Editing a nanobody against a Paenibacillus Xre-family antitoxin

The target is the Xre-family antitoxin component of a Paenibacillus toxin-antitoxin system, or possibly one domain of it: MARKRPVTAFGWEIKRRLAEMQLDQREFCEKYNIPENRLGDLITGARKATRYRQQVERILGIQYLEQQAK

The starting binder is a nanobody of 119 residues: QVQLVESGGGLVQAGGSLRLSCGASGTTSPIDGMGWYRQASGKQRELVASITLVGITVYADSVKGRFTISRDNAKNTVYLQMNSLKPEDTAVYYCKAILFRGYTSSAYWGQGTQVTVSS

Computed backbone of the complex, before any changes:
Amino acid sequence: MARKRPVTAFGWEIKRRLAEMQLDQREFCEKYNIPENRLGDLITGARKATRYRQQVERILGIQYLEQQAK
Amino acid sequence: QVQLVESGGGLVQAGGSLRLSCGASGTTSPIDGMGWYRQASGKQRELVASITLVGITVYADSVKGRFTISRDNAKNTVYLQMNSLKPEDTAVYYCKAILFRGYTSSAYWGQGTQVTVSS
């Protein structure tokens, strides 16, 4: 029995920026031609690297930290 | 089910004031973003003002200095104080709410309230 995946810190930032834009996830995806399941993956953290991540960050103005590989 | 109900619209003379209210029911969670939109006859619906749960506001340039958005989080209610009204403010005004539910978000719309500003 699978439990719901919690929203990541990046996922919460996406959701906050959508509220500022007054868009839900479907509306945002339609406006910017992003597949809804790919945005969902970014919000839940189901996939760490998606080709849409940079696009979403740019549209929403998110400067996301993570690159610990330095 | 979340429902939004607008009130406070009506007929007012130019230079007058109205206060719109939008109450949200069907949830105990705070609404993450709330906003007012308007649609004049023959035009696209446009954002008038919005406010987030933490108080970040946005206003259309055409209403800055005349309209003020505010919210009462305990009542899940958003208000639009409209001062110095002009005939070009005539429109149907709609409330929109953004609610986060776990890993999704949804938008909800009210049915609208008519504001008519006579010259």
């Amino acid at each position: 029995m699978a439990r719901k995946r919690p929203v990541t810190a990046f996922g919460w930032e996406i959701k906050r920026r959508l509220a500022e834009m007054q868009l839900d996830q479907r509306e945002f995806c339609e406006k910017y031609n992003i597949p809804e399941n790919r945005l969902g993956d970014l919000i839940t953290g189901a996939r760490k690297a998606t080709r849409y991540r940079q696009q979403v960050e740019r549209i929403l103005g998110i400067q996301y930290l993570e690159q610990q590989a330095k | 089910q979340v429902q939004l109900v607008e009130s406070g619209g009506g007929l007012v003379q130019a230079g007058g004031s109205l206060r719109l209210s939008c109450g949200a029911s069907g949830t105990t969670s705070p609404i993450d973003g709330m906003g007012w939109y308007r649609q004049a006859s023959g035009k696209q619906r446009e954002l008038v003002a919005s406010i987030t749960l933490v108080g970040i506001t946005v206003y259309a340039d055409s209403v800055k200095g005349r309209f003020t958005i505010s919210r009462d989080n305990a009542k899940n209610t958003v208000y639009l104080q409209m001062n110095s009204l002009k005939p070009e403010d005539t429109a149907v005004y709609y409330c929109k709410a953004i609610l986060f539910r776990g890993y999704t978000s949804s938008a909800y719309w009210g049915q609208g309230t008519q504001v008519t500003v006579s010259s």

The site centres on the target's loop Q22, L23 and D24, flanked by helices bearing K15, L18, A19 and E20 on one side and Q25 and E27 on the other. It extends to K4, R5 and V7 near the N terminus and the helical stretch from N37 to T44. The nanobody meets it mostly through CDR3, with help from CDR1 and CDR2. Residues are numbered sequentially along each chain, without an antibody numbering scheme.

Every structure and outcome here is computed, and none is measured. Each round edits the best binder so far, the incumbent, and is judged against it.

1. If G35→L is adopted in CDR1, is it worth keeping? No, predicted binding declines. The binder's G35 hydrogen-bonds through its backbone to target Q22, whereas the leucine variant has no reliable pose to inspect. Glycine lets a partner come very close, so a branched side chain plausibly takes up room that Q22 needs. The starting design remains the incumbent.

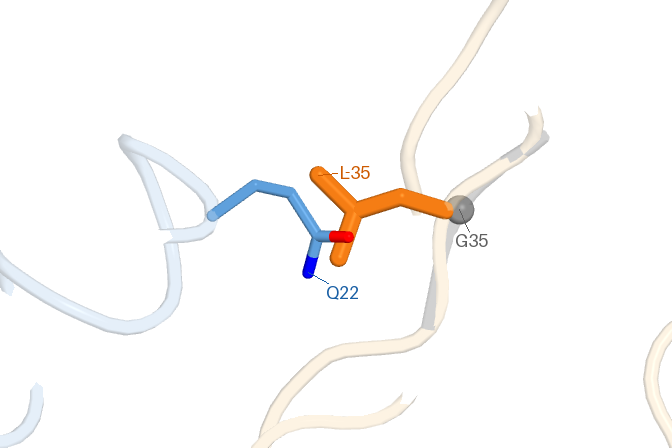
G35→L beside target Q22, overlaid on the incumbent's pose, with the old side chain gray, the new one orange and target residues blue. Each close-up shows one of several predicted models, with close polar atoms joined by dashes; only those that persist from model to model count as bonds in the text.

2. With G33→F in CDR1 and I98→F in CDR3, does the binder become less sticky toward the target? Yes, it is predicted to be less sticky, and both edits are dropped. G33 only grazes target A19 and Q22, while I98 rests against the target's Q22, L23 and D24. With both rings added, the binder cannot be placed with confidence. Crowding around that loop is a reasonable guess, but we cannot say which ring is responsible.

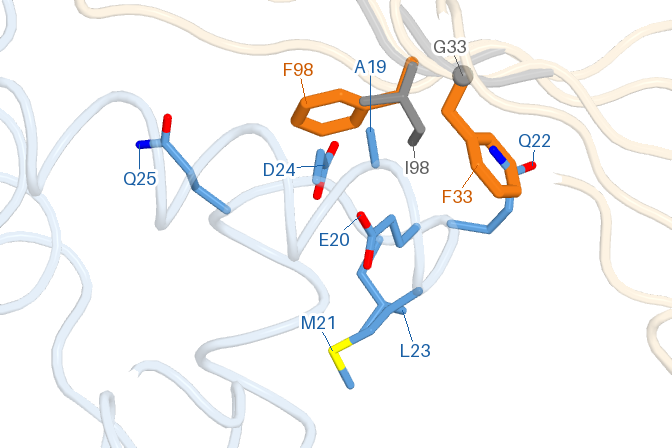
G33→F and I98→F overlaid on the incumbent's pose, with target A19 through Q25.

3. If F100→M and S105→L are made in CDR3, does binding suffer? Yes, the prediction is that it suffers, so the incumbent stays. F100 lies against target K15 and A19, and S105 hydrogen-bonds to both the side chain and backbone of target Q25. Methionine trades a flat ring for a flexible chain, and leucine has no hydroxyl to offer. Either loss could matter, and the variant's pose is too uncertain to tell us more.

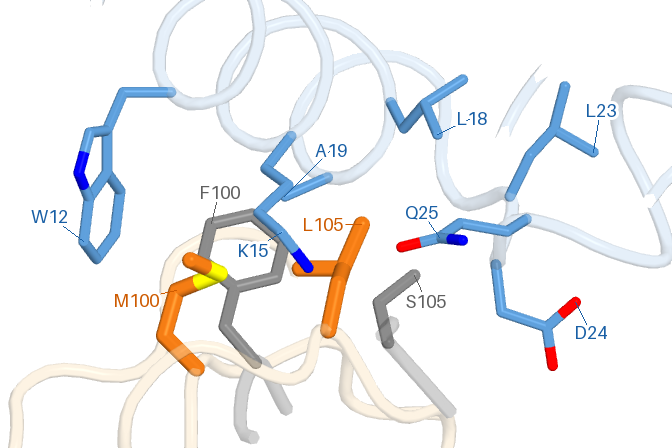
F100→M and S105→L, with target K15, L18, A19 and Q25.

4. After F100→P and S106→G in CDR3, does the binder hold the target more or less avidly? Less avidly, the model suggests, and neither edit is kept. Proline removes the ring that covers target K15 and A19 and restricts the backbone. Glycine loosens a position that only brushes target D24. No dependable pose emerges, perhaps because packing and loop shape are disturbed together.

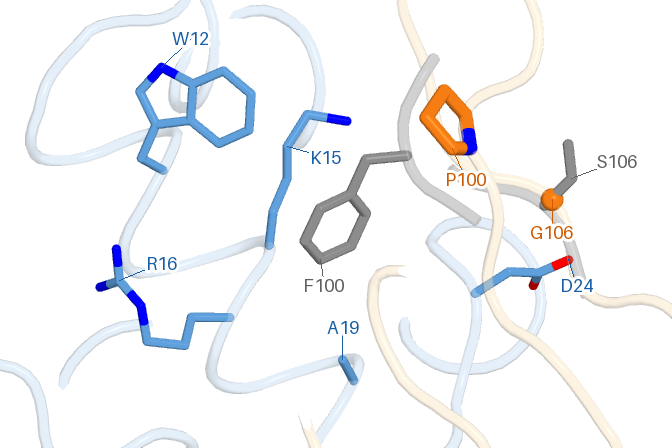
F100→P and S106→G, with target K15, A19 and D24.

5. Does K96→N in CDR3 strengthen the binder's grip? No, it weakens the predicted grip, and lysine stays. K96 forms a salt bridge with target E27 and a hydrogen bond to the backbone of target Q22. Asparagine is shorter and neutral, and the variant finds no convincing pose. Because this edit comes alone, the loss belongs to position 96, which seems to need reach, positive charge or both.

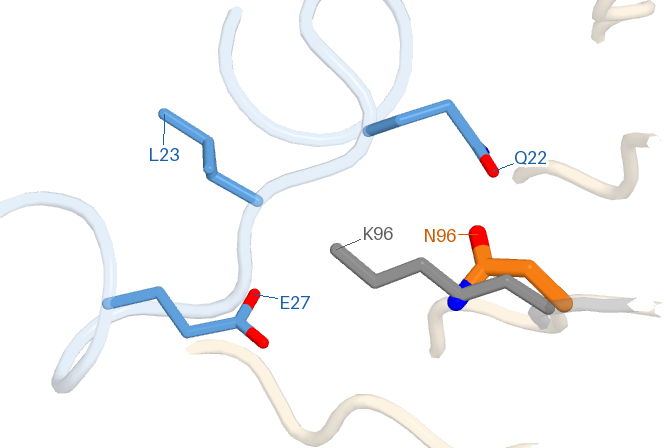
K96→N overlaid on the incumbent's pose, with target Q22, L23 and E27.

6. If T52→R in CDR2 and S106→Y in CDR3 are adopted, are they worth keeping? No, computed binding declines. T52 sits against target E20, so arginine might seem a natural partner, but the same target helix also carries R16 and R17. Tyrosine adds bulk where S106 scarcely meets target D24. Crowding or charge repulsion is possible, though without a trustworthy pose the cause stays open.

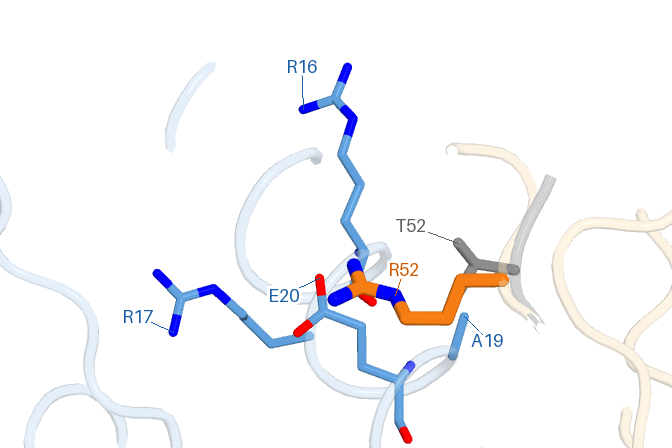
T52→R overlaid on the incumbent's pose, with target R16, R17, A19 and E20.

7. With I98→F and F100→V in CDR3, does the binder become less sticky? Yes, less sticky in the prediction, and the starting design is still the incumbent. The pair adds bulk against the target's Q22 to D24 loop and removes it over target K15 and A19, leaving the placement uncertain. Hydrophobic side chains are apparently not interchangeable here, although neither edit is tested alone.

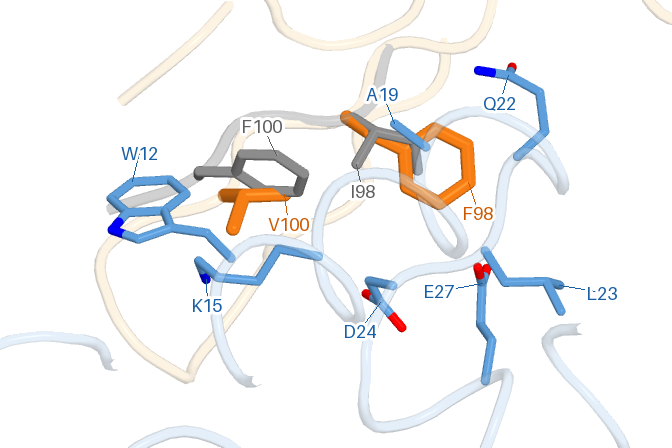
I98→F and F100→V overlaid on the incumbent's pose, with target K15, A19 and Q22 through D24.

8. If G33→S in CDR1 and A107→S in CDR3 are made, does binding suffer? No, predicted binding improves greatly, and this variant becomes the incumbent. Where glycine hardly touched, S33 nestles against target A19 and hydrogen-bonds to its backbone and to target Q22. S107 keeps alanine's backbone hydrogen bond to target D24 and adds one from its side chain. Elsewhere in the binder, framework Y37 gains a hydrogen bond to target Q22, I56 reaches target E20 and F100 reaches target L18, while S105 gives up part of its bonding to target Q25. Small hydroxyls seem to find polar partners without crowding them, but the credit belongs to the pair.

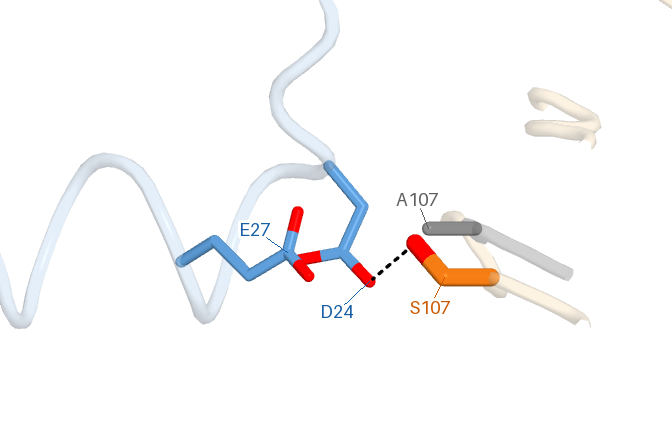
A107→S, with target D24 and E27.

9. After Y103→R in CDR3, does the binder hold the target more or less avidly? More avidly, by the prediction, and R103 is carried forward. In the incumbent, tyrosine leans on target K4 and T44 and bonds through its backbone to target Q25. Arginine gives up K4 but keeps the other contacts. It adds a salt bridge with target D41, hydrogen bonds to the backbones of target N37 and G40, and packing on G40. An acid with backbone carbonyls nearby suits a guanidinium group, which probably outweighs the binder's loss of S105 packing and an S107 backbone bond at target D24.

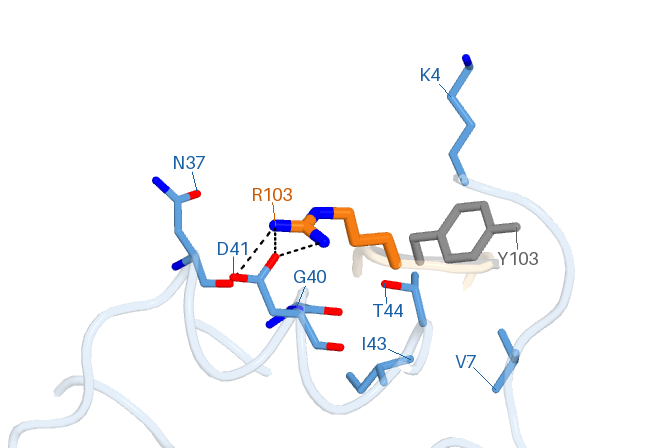
Y103→R, with target K4, N37, G40, D41 and T44.

10. Does I56→L in CDR2 strengthen the grip? No, predicted binding stays roughly where it is, and the incumbent keeps isoleucine. Both side chains rest on target E20. They have the same size and differ only in branching, a detail to which this contact appears indifferent.

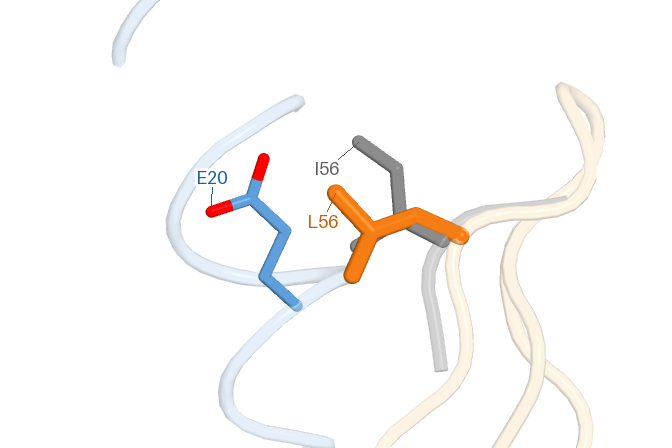
I56→L beside target E20.

11. If K96→R and G102→W are adopted in CDR3, are they worth keeping? Yes, predicted binding improves, and both join the incumbent. R96 retains lysine's bonds to target E27 and the Q22 backbone, and its broader charged group also bridges to target D24. W102 keeps glycine's backbone bond to target K15, while its indole lies against target K4 and T44 and hydrogen-bonds to the backbone of target R5. The binder's F100 now touches target Q25 and R101 makes a backbone bond to target K15, though R103 loses its bond to target G40. Both edits extend contacts while preserving old ones, and their shares of the gain cannot be separated.

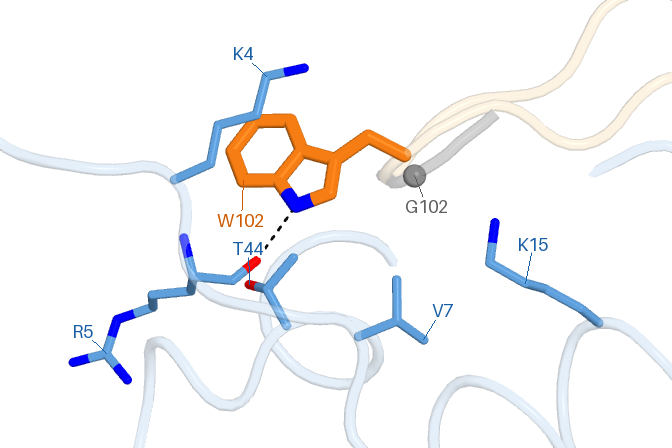
G102→W, with target K4, R5, V7, K15 and T44.

12. With M34→I in CDR1, does the binder become less sticky? No, it is predicted to be about equally sticky, and methionine stays. Either residue makes only glancing contact with target Q22. This position usually points into a nanobody's core, which may explain why a hydrophobic swap goes unnoticed.

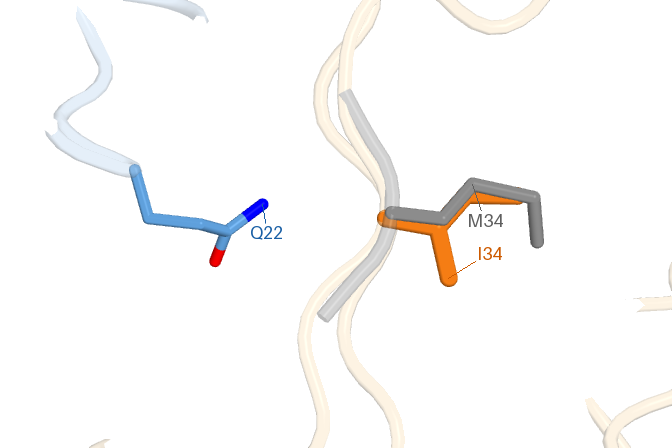
M34→I near target Q22.

13. If T52→Y in CDR2 and F100→D in CDR3 are made, does binding suffer? Yes, predicted binding suffers badly, and the incumbent stands. T52 fits against target A19 and E20, and F100 by now spans target K15, L18, A19 and Q25. The variant has no credible pose. Aspartate might pair with K15, but it puts a charge on a largely nonpolar patch, and tyrosine may be too big for threonine's place. Either could account for the loss.

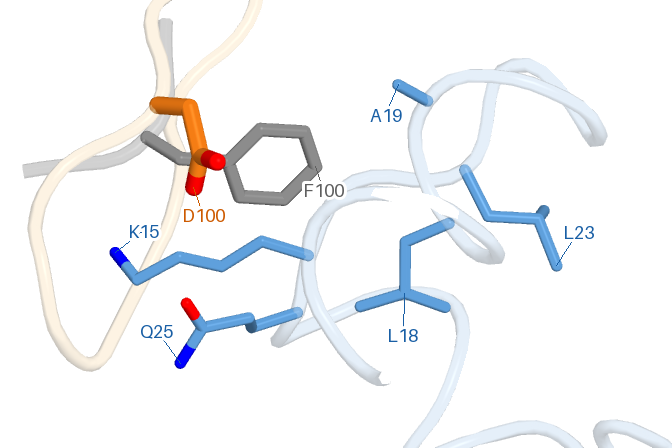
F100→D overlaid on the incumbent's pose, with target K15, L18, A19, L23 and Q25.

14. After R96→S and T104→I in CDR3, does the binder hold the target more or less avidly? Far less avidly, the computation says, and both are discarded. Serine cannot replace arginine's salt bridges to target D24 and E27, and the binder's position becomes uncertain. T104 only skims target Q25, so suspicion falls on position 96, in line with round 5, though isoleucine is not cleared.

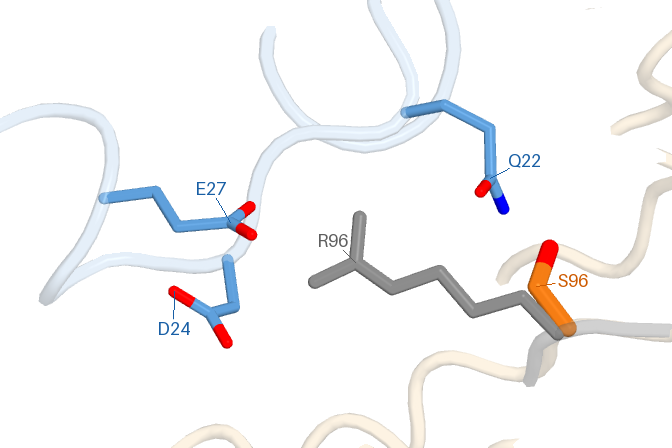
R96→S overlaid on the incumbent's pose, with target Q22, D24 and E27.

15. Do S33→L in CDR1 and F100→Y in CDR3 strengthen the grip? No, the predicted grip is much weaker, and the incumbent is unchanged. Y100 loses touch with target Q25 but gains hydrogen bonds to the backbones of target L18, A19 and L23. L33 still touches target A19 and Q22, yet makes none of serine's hydrogen bonds. The binder's Y37 and S50 also lose hold of target Q22, which binder V58 now meets. Disruption around Q22 is a plausible cause, though tyrosine may contribute. New hydrogen bonds in one place do not guarantee a better interface.

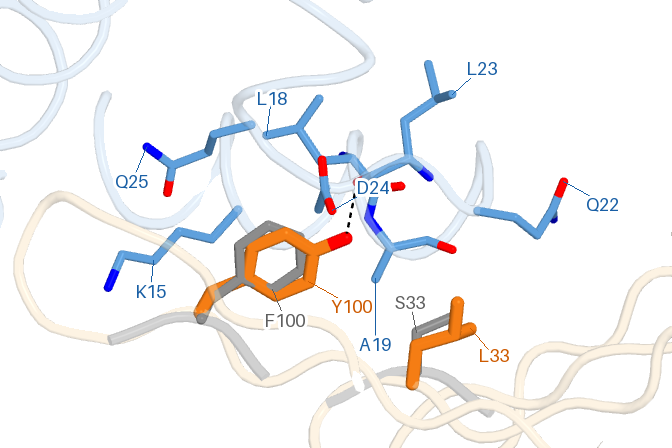
S33→L and F100→Y, with target K15, L18, A19 and Q22 through Q25.

16. If R96→W and T104→S are adopted in CDR3, are they worth keeping? No, predicted binding falls sharply. Tryptophan is large but has no charge to offer target D24 and E27, and no secure pose is found. The serine edit is mild, at a position that hardly meets target Q25. It cannot be ruled out, but lost charge at 96 fits every unsuccessful replacement there.

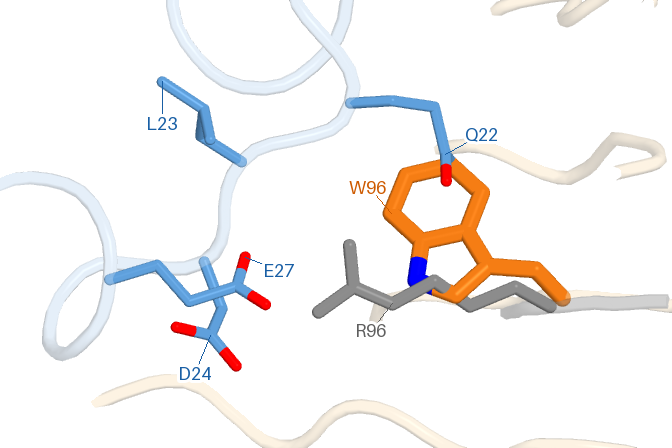
R96→W overlaid on the incumbent's pose, with target Q22, L23, D24 and E27.

The best design overall comes from round 11 and carries G33→S, K96→R, G102→W, Y103→R and A107→S. It is predicted to bind far better than the start, with a confidently modelled interface: QVQLVESGGGLVQAGGSLRLSCGASGTTSPIDSMGWYRQASGKQRELVASITLVGITVYADSVKGRFTISRDNAKNTVYLQMNSLKPEDTAVYYCRAILFRWRTSSSYWGQGTQVTVSS

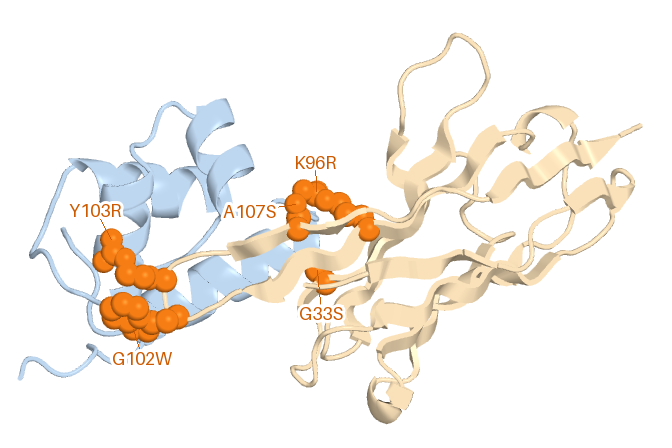
The whole final complex, with the target pale blue, the binder pale orange and the side chains that differ from the start as orange spheres.

So what does this target want from a binder? The predictions favor long, positively charged side chains facing its acids: arginine at binder 96 for target D24 and E27, and at binder 103 for target D41. They favor a close fit around target Q22, provided by the binder's S33, Y37, L47, S50 and I98, with glycine kept at 35. Serines at binder 105 and 107 supply hydrogen bonds to target Q25 and D24. The favored design also has aromatic rings at binder 100, where phenylalanine covers target K15, L18 and A19, and at 102, where tryptophan reaches target K4, R5 and T44. Conservative hydrophobic swaps at binder 34 and 56 make little predicted difference.

The predictions argue against removing the charge at binder 96 or putting leucine at 35. They also disfavor bulk at 33, 52 and 98 and every tested replacement of F100, although those warnings, like the support for S33, R96, W102 and S107, rest on paired edits.